Target, an exonuclease domain-containing protein from unclassified Thermoplasmatales: MAYLFFDTETTGLPSGPTSDYQNWPRIIQIAWLLIDENETIKSKNSYIIRPEGYKIPQRVIKIHGITTKRAMEEGVALDYALHRFLSDSNYAKVLVAHNIAYDYGVIRGEMQRKKIPDFLKGYSQFCTMTSKPVLDYCKNFRSNGSRQCPSLSELYILLFGEKLVNAHDALIDAEACANCFFELKRIGLV

Starting design, a 64-residue minibinder: QSEVEELLKKFKSDDDPSDDEAKKILRKILKEFGFTDEEIENMFEFNDFTNMRLFPFVLKFLKF

Here is the predicted structure of the unmutated complex.
Amino acid sequence: MAYLFFDTETTGLPSGPTSDYQNWPRIIQIAWLLIDENETIKSKNSYIIRPEGYKIPQRVIKIHGITTKRAMEEGVALDYALHRFLSDSNYAKVLVAHNIAYDYGVIRGEMQRKKIPDFLKGYSQFCTMTSKPVLDYCKNFRSNGSRQCPSLSELYILLFGEKLVNAHDALIDAEACANCFFELKRIGLV
Amino acid sequence: QSEVEELLKKFKSDDDPSDDEAKKILRKILKEFGFTDEEIENMFEFNDFTNMRLFPFVLKFLKF
Repeated sequence: MAYLFFDTETTGLPSGPTSDYQNWPRIIQIAWLLIDENETIKSKNSYIIRPEGYKIPQRVIKIHGITTKRAMEEGVALDYALHRFLSDSNYAKVLVAHNIAYDYGVIRGEMQRKKIPDFLKGYSQFCTMTSKPVLDYCKNFRSNGSRQCPSLSELYILLFGEKLVNAHDALIDAEACANCFFELKRIGLV
Repeated sequence: QSEVEELLKKFKSDDDPSDDEAKKILRKILKEFGFTDEEIENMFEFNDFTNMRLFPFVLKFLKF
């Protein structure tokens, strides 16, 4: 059994009905880890994506630090990164992300733009932000018992007692997500 | 950045905000990150705010 942990940096938020792929933001960076039940990393990837006919908005550059110039110089073609991601997904049974509805939605939007079938459809999913075990865990540390979803940084502190050093980098965040998932599994909640 | 963190603390407080209060907080956060009023209103119009779907997306996108 293997898990696919992933994270993206993007150009924003959905701009309209989420059923329309054109309303989803574009991927600027995608990162993932393929990790088995023994916590052995089988694959570890990070790609900056070359923008296709758009400039990266300044507001998102403030978040992730990836300029249009950098993405053009260091980035790979979107379809190359998507095919590498999907190739590794063939070895996974569970997709895991922090707010997987967001990252899967963004990735699916890119697949539709490239006319790539959704090979991820029907995969089991776990969300480190919104899944019931996570919400139940977090509420135990809140004075009012709130079930509000955690940020990745909040979840990391609750599980490890250490501040996540967050560079707003998709690979660092995907690794932190994986660490959180396996700690939840170790303590019997997943 | 500092003002955004204060707004997020208010939104994540021990008291769940009303839909109107949550929208006010989210507008302030999104404006601080340079979203226009039109972009923000489109987000509110097309997303079910009462289920708090927009807040998890915003929290995820901003990587707090």

The site on the target combined an acidic cluster (Asp7, Glu9, Asp103, Asp173) with a hydrophobic surface around Leu13, Pro14, Ile63 and Tyr102, bordered by Arg59 and a loop including Asn144 to Ser151. The binder engaged it mainly through its fourth helix. All structures and binding effects here are computed estimates, not measurements.

Round 1 combined p.Leu30Met, p.Phe35Gln and p.Phe57Ile. Binder Leu30 had grazed target Leu13, Phe35 had rested on target Arg59, and Phe57 had nestled among target Pro14, Trp24, Asn99, Ala101 and Tyr102. With these applied, predicted binding was greatly reduced, and the starting sequence remained the working design. The variant could not be placed reliably. Losing two aromatic rings was a plausible cause, though no single mutation could be blamed.

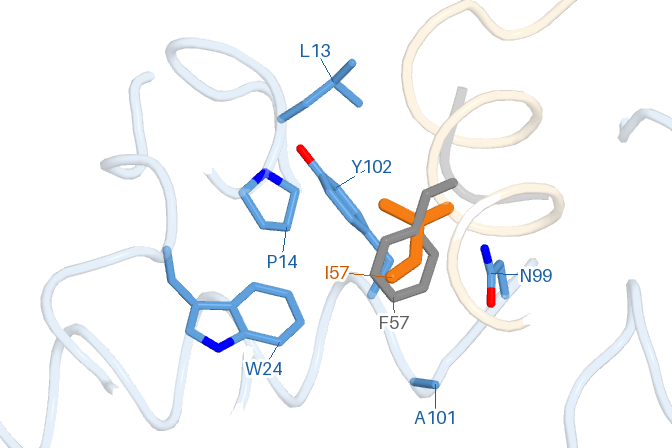
Mutation p.Phe57Ile, with the old side chain gray, the new one orange, and target residues including Pro14, Trp24 and Tyr102 blue. Each close-up shows one of several predicted models, with close polar atoms joined by dashes; only those that persist from model to model count as bonds in the text.

Round 2 brought p.Phe46Thr, p.Phe57Val and p.Phe61Glu. Besides Phe57, this replaced binder Phe46, which lay against target Gly16 and Pro17, and Phe61, which covered target Gly12, Leu13, Val60 and Ile63. With these installed, the design was expected to prove a far inferior binder and was dropped. No dependable pose emerged, perhaps because the mutations shrank the hydrophobic face and put a charge against nonpolar surface.

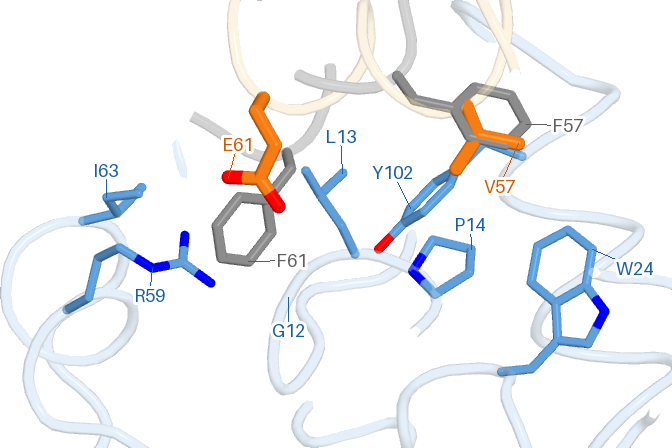
Mutations p.Phe61Glu and p.Phe57Val near target Leu13, Pro14, Ile63 and Tyr102.

Round 3 paired p.Phe61Asp with p.Lys63Tyr, replacing the ring on target Leu13 and Ile63 and a lysine that formed salt bridges with target Asp7, Glu9 and Asp173. This binder was predicted to grip the target much worse and was discarded. Its position was uncertain, but adding an acid and removing a base probably suited the acidic site poorly.

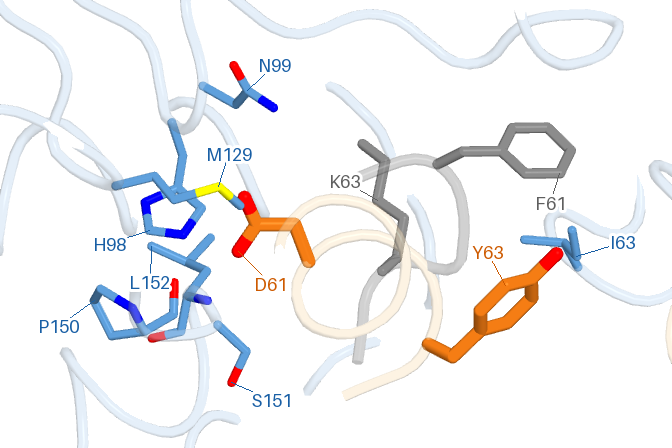
The p.Phe61Asp and p.Lys63Tyr variant laid onto the earlier pose, with target Ile63, His98, Asn99 and Met129.

Round 4 tested p.Glu39Lys in the third helix, where the glutamate had formed a salt bridge with target Arg59. The modelled interface bound far worse, so Glu39 stayed. No clear binding mode was found; the reversal likely turned attraction to the arginine into repulsion.

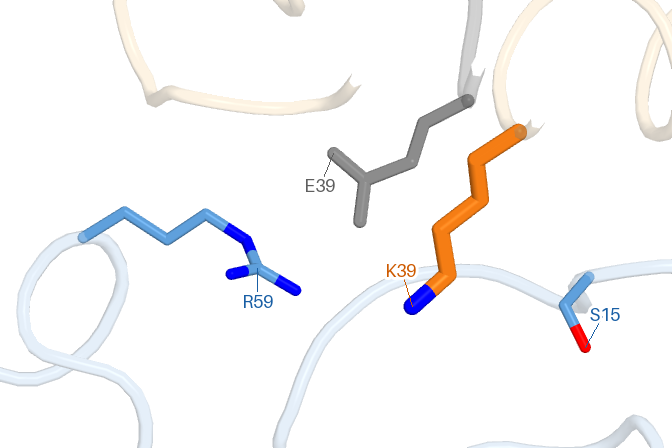
Mutation p.Glu39Lys with target Ser15 and Arg59.

Round 5 made p.Phe33Val in the second helix, where the ring had leaned on target Ile63. The variant was expected to bind more tightly and became the working design. Val33 only brushed target Arg59, while binder Phe35 gained contact with target Leu13. The smaller side chain may have let that neighbouring ring settle closer.

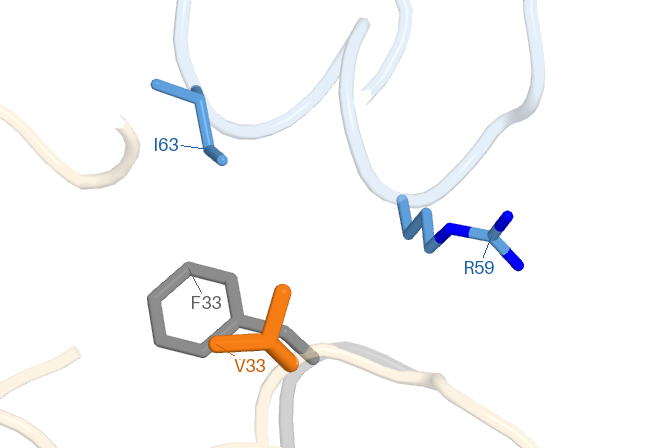
Mutation p.Phe33Val with target Arg59 and Ile63.

Round 6 combined p.Ala22Met, p.Phe46Lys and p.Pro56Asn. Binder Ala22 had no consistent partner, Phe46 lay on target Gly16 and Pro17, and Pro56 touched target Cys149 while its backbone hydrogen-bonded to target Asn99. With these applied, predicted binding was enhanced, and all three were carried forward. Asn56 kept both interactions and added target Met129, whereas Met22 found no partner and Lys46 merely skimmed its old neighbours. Binder Phe11, Asp48 and Val58 gained contact with target Gln148, Pro17 and Leu13 respectively, while binder Phe55 left target Cys149 and Phe57 left target Trp24. The binder may have reseated slightly, but the credit could not be divided.

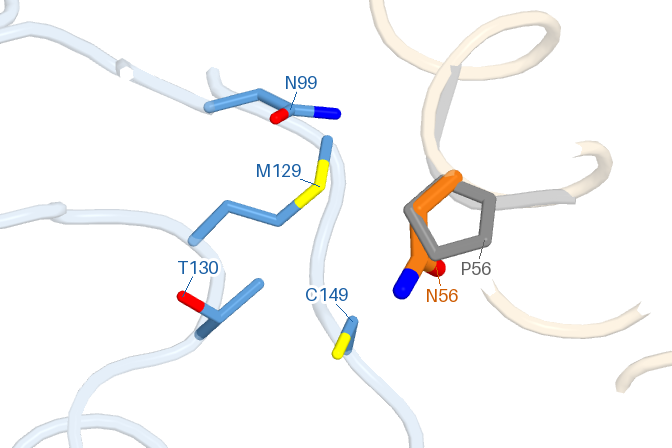
Mutation p.Pro56Asn among target Asn99, Met129, Thr130 and Cys149.

Round 7 tested p.Lys60Asn in the fourth helix. The lysine had bridged target Asp7 and Asp103, hydrogen-bonded to the backbone of target His98, and lain along that residue, Asn99 and Tyr102. With asparagine installed, the design was expected to prove a far inferior binder, so Lys60 stayed. Asn60 still touched target Asn99 and Tyr102 and hydrogen-bonded to Asp103, but a short neutral amide apparently could not replace a long cation reaching both acids.

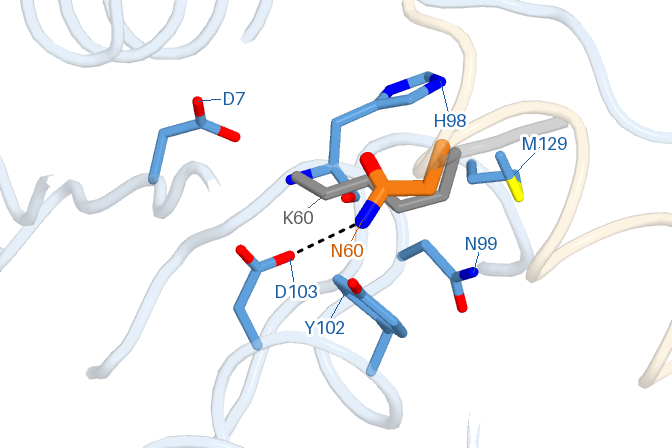
Mutation p.Lys60Asn with target Asp7, His98, Tyr102 and Asp103.

Round 8 introduced p.Asp15Pro at a loop position with no lasting target contact. This binder was predicted to grip the target better and became the working design. Pro15 rested on target Ser146, and binder Lys12 and Asp14 gained backbone hydrogen bonds to target Asn144 and Gln148 respectively. Proline restricts backbone motion and may have held the loop in a suitable shape.

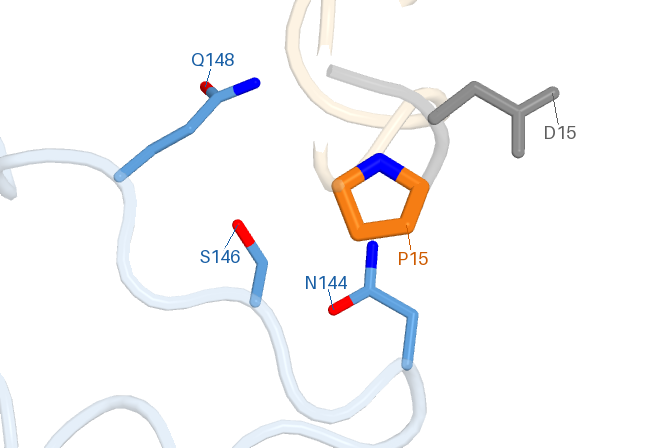
Mutation p.Asp15Pro, with the old binder laid onto the new pose beside target Asn144, Ser146 and Gln148.

Round 9 brought p.Gly34Arg, p.Glu39Ser and p.Phe57Pro. Binder Gly34 and Glu39 had held target Arg59 by a backbone hydrogen bond and a salt bridge, and Phe57 had sat by target Pro14 and Tyr102. The modelled interface bound far worse, and the set was rejected. No trustworthy pose remained. Added positive charge near target Arg59, the missing ring and a proline within the helix were all plausible causes.

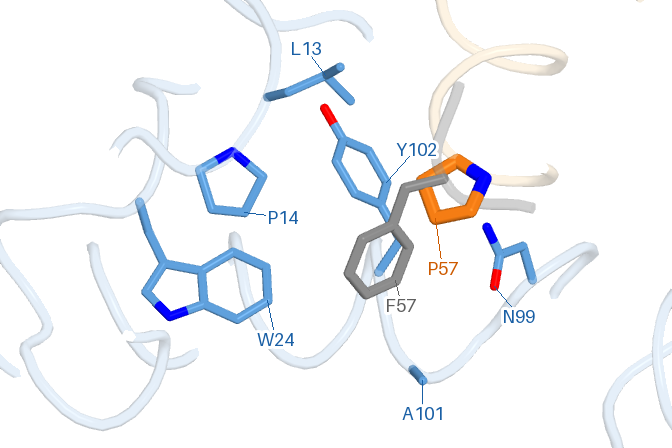
Mutation p.Phe57Pro near target Pro14, Trp24, Ala101 and Tyr102.

Round 10 paired p.Asp14Asn with p.Val58Ile. The backbone of binder Asp14 had bonded to target Gln148, and Val58 had touched target Leu13. The variant was expected to bind about as tightly as the working design, which was retained. Ile58 preserved the hydrophobic contact, as suits a similar branched side chain. Asn14 only grazed target Gln148, and binder Phe11 and Lys12 lost backbone bonds to that loop, with no evident net cost.

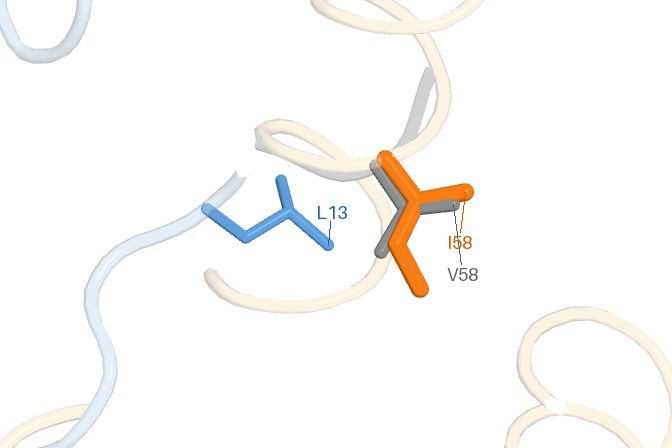
Mutation p.Val58Ile beside target Leu13.

Round 11 made p.Met43Ile in the third helix, where methionine had lain against target Leu13. With it applied, predicted binding was maintained, and Met43 stayed. Ile43 kept that contact. Binder Pro17, Leu30 and Phe49 gained interactions while Phe11, Lys12 and Phe35 lost some, perhaps an even exchange.

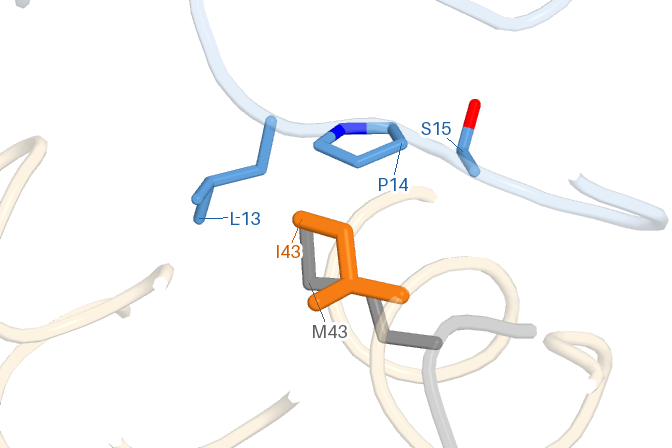
Mutation p.Met43Ile with target Leu13, Pro14 and Ser15.

Round 12 combined p.Asn47Tyr and p.Leu62Thr. Binder Asn47 had lightly touched target Gly16 and Pro17, as Leu62 had target Ile63 and His168. With both installed, the design was expected to prove an inferior binder and was set aside. The new residues made the same faint contacts, which did not explain the result. An indirect effect was possible: although binder Ser13 gained a bond to target Asn144, Asp48 lost one to target Ser19, and Lys63 loosened its hold on target Thr8 and Glu9.

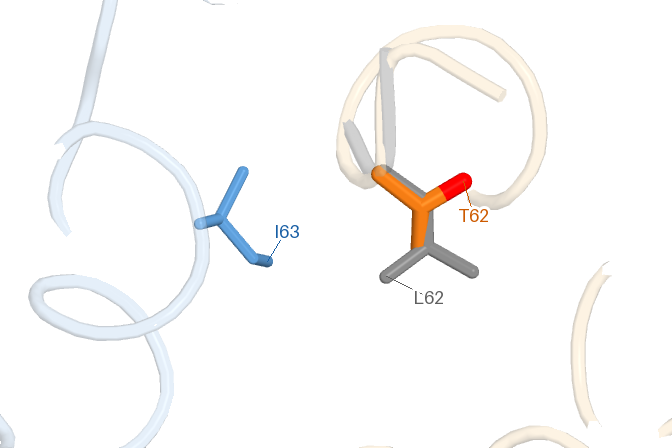
Mutation p.Leu62Thr beside target Ile63.

Round 13 paired p.Val33Thr, at the fringe of target Arg59, with p.Lys60Phe, replacing the partner of target Asp7 and Asp103. This binder was predicted to grip much worse, and neither mutation was kept. Thr33 remained peripheral, while Phe60 lay against target His98, Asn99, Tyr102 and Asp103 without salt bridges. Together with round 7, this suggested that filling the space could not substitute for the charge.

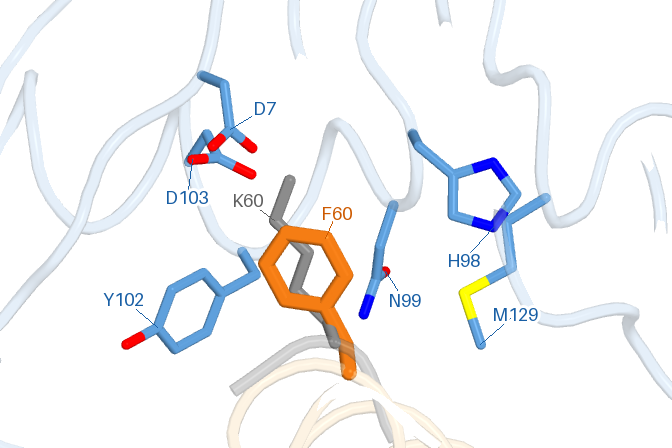
Mutation p.Lys60Phe among target Asp7, His98, Tyr102 and Asp103.

Round 14 tested p.Val58Gly, where valine had rested on target Leu13. The modelled interface bound far worse, so Val58 stayed. Gly58 scarcely reached the leucine, binder Phe35 also lost it, and binder Lys12 lost its salt bridge to target Glu154. Glycine probably both left a gap and destabilised the fourth helix, neither of which would be expected of isoleucine.

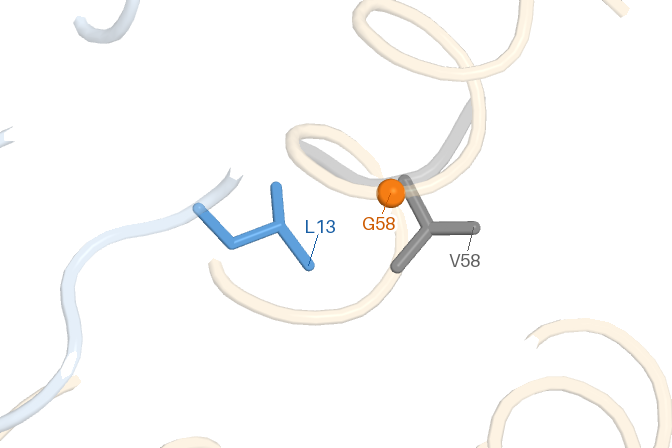
Mutation p.Val58Gly beside target Leu13.

Round 15 brought p.Glu39Trp, p.Lys46His and p.Phe61Pro. Binder Glu39 had paired with target Arg59, Lys46 had skimmed target Gly16 and Pro17, and Phe61 had covered target Gly12, Leu13, Val60 and Ile63. The variant was expected to bind much more weakly than the working design and was dropped. It had no reliable placement, plausibly because it gave up a salt bridge and exchanged an interface ring for a helix-breaking residue.

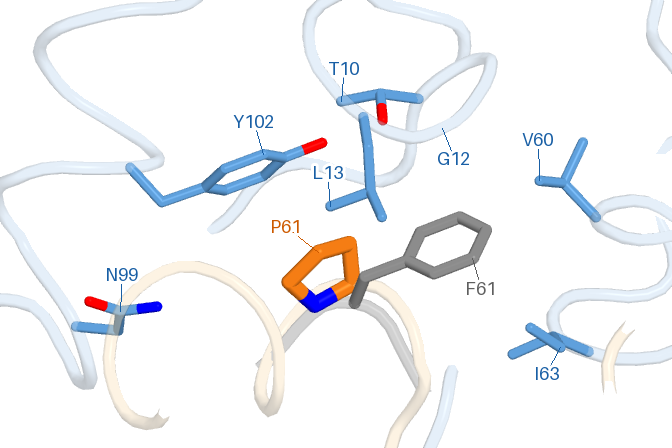
Mutation p.Phe61Pro near target Gly12, Leu13, Val60 and Ile63.

Round 16 combined p.Asn47Gly and p.Phe64Leu. Binder Asn47 had grazed target Gly16 and Pro17, and the backbone of terminal Phe64 had hydrogen-bonded to target Ser151 and Ser153. With both applied, predicted binding was enhanced, and they entered the working design. Gly47 stayed marginal, and Leu64 only brushed the two serines and target His168. These contacts did not explain the gain, although glycine may have eased the loop's conformation.

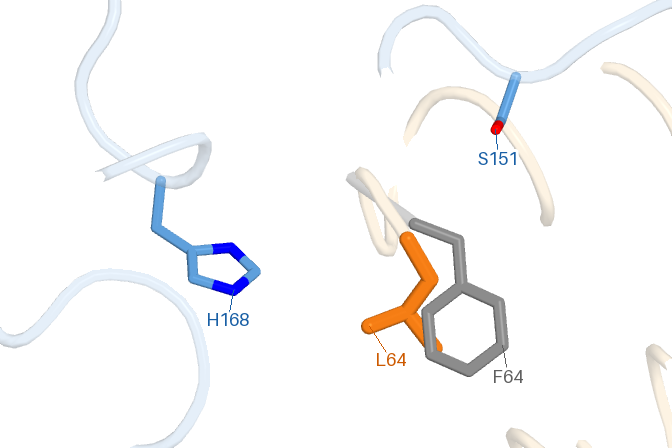
Mutation p.Phe64Leu with target Ser151 and His168.

Round 17 tested p.Phe35Gln alone, replacing the ring that lay against target Leu13 and Arg59. With it installed, the design was expected to prove an inferior binder, so Phe35 stayed. Gln35 hardly reached the arginine, and binder Gly34 and Glu39 lost their bonds to it. The ring probably helped position target Arg59 for those partners.

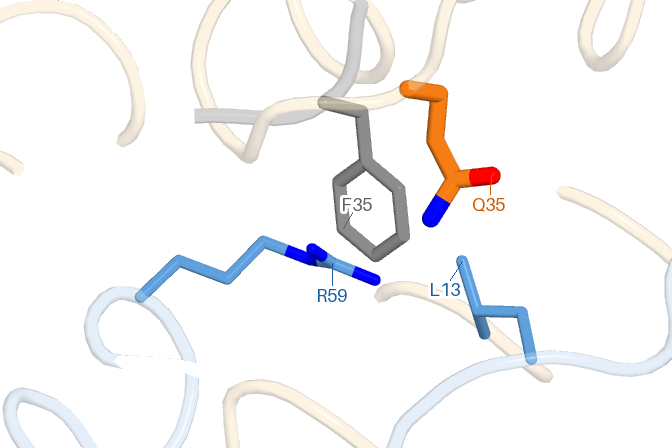
Mutation p.Phe35Gln with target Leu13 and Arg59.

The best design was that of round 16, predicted to bind far better than the start. It carried p.Asp15Pro, p.Ala22Met, p.Phe33Val, p.Phe46Lys, p.Asn47Gly, p.Pro56Asn and p.Phe64Leu.

Final design: QSEVEELLKKFKSDPDPSDDEMKKILRKILKEVGFTDEEIENMFEKGDFTNMRLFNFVLKFLKL

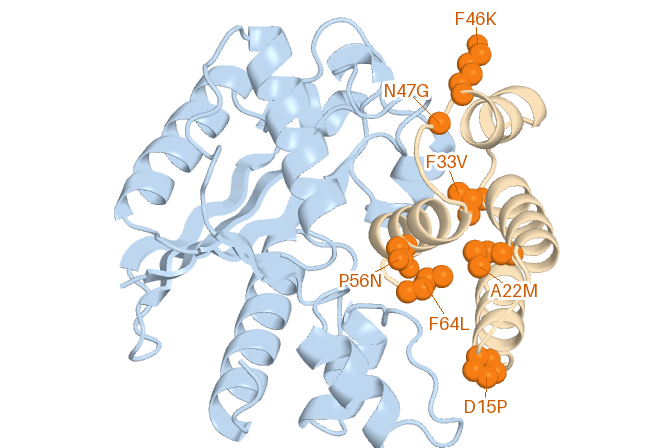
The final complex, with the target pale blue, the binder pale orange, and side chains that differ from the start as orange spheres.

The predictions favored a binder that met the target's acidic cluster with long positive side chains, at Lys60 and probably Lys63, and covered the surface around target Leu13 with hydrophobic ones. That meant valine or isoleucine at binder position 58, methionine or isoleucine at 43, and apparently aromatic rings at 57 and 61, although binder positions 57, 61 and 63 were never mutated alone. Target Arg59 was best served by a ring at binder position 35 and an acid at 39. Proline at binder position 15 and the smaller valine at 33 each improved predicted binding independently. The predictions argued against a neutral residue at binder position 60, a positive one at 39, glycine at 58 and glutamine at 35, and, less certainly, against smaller or acidic replacements for the rings at 57 and 61.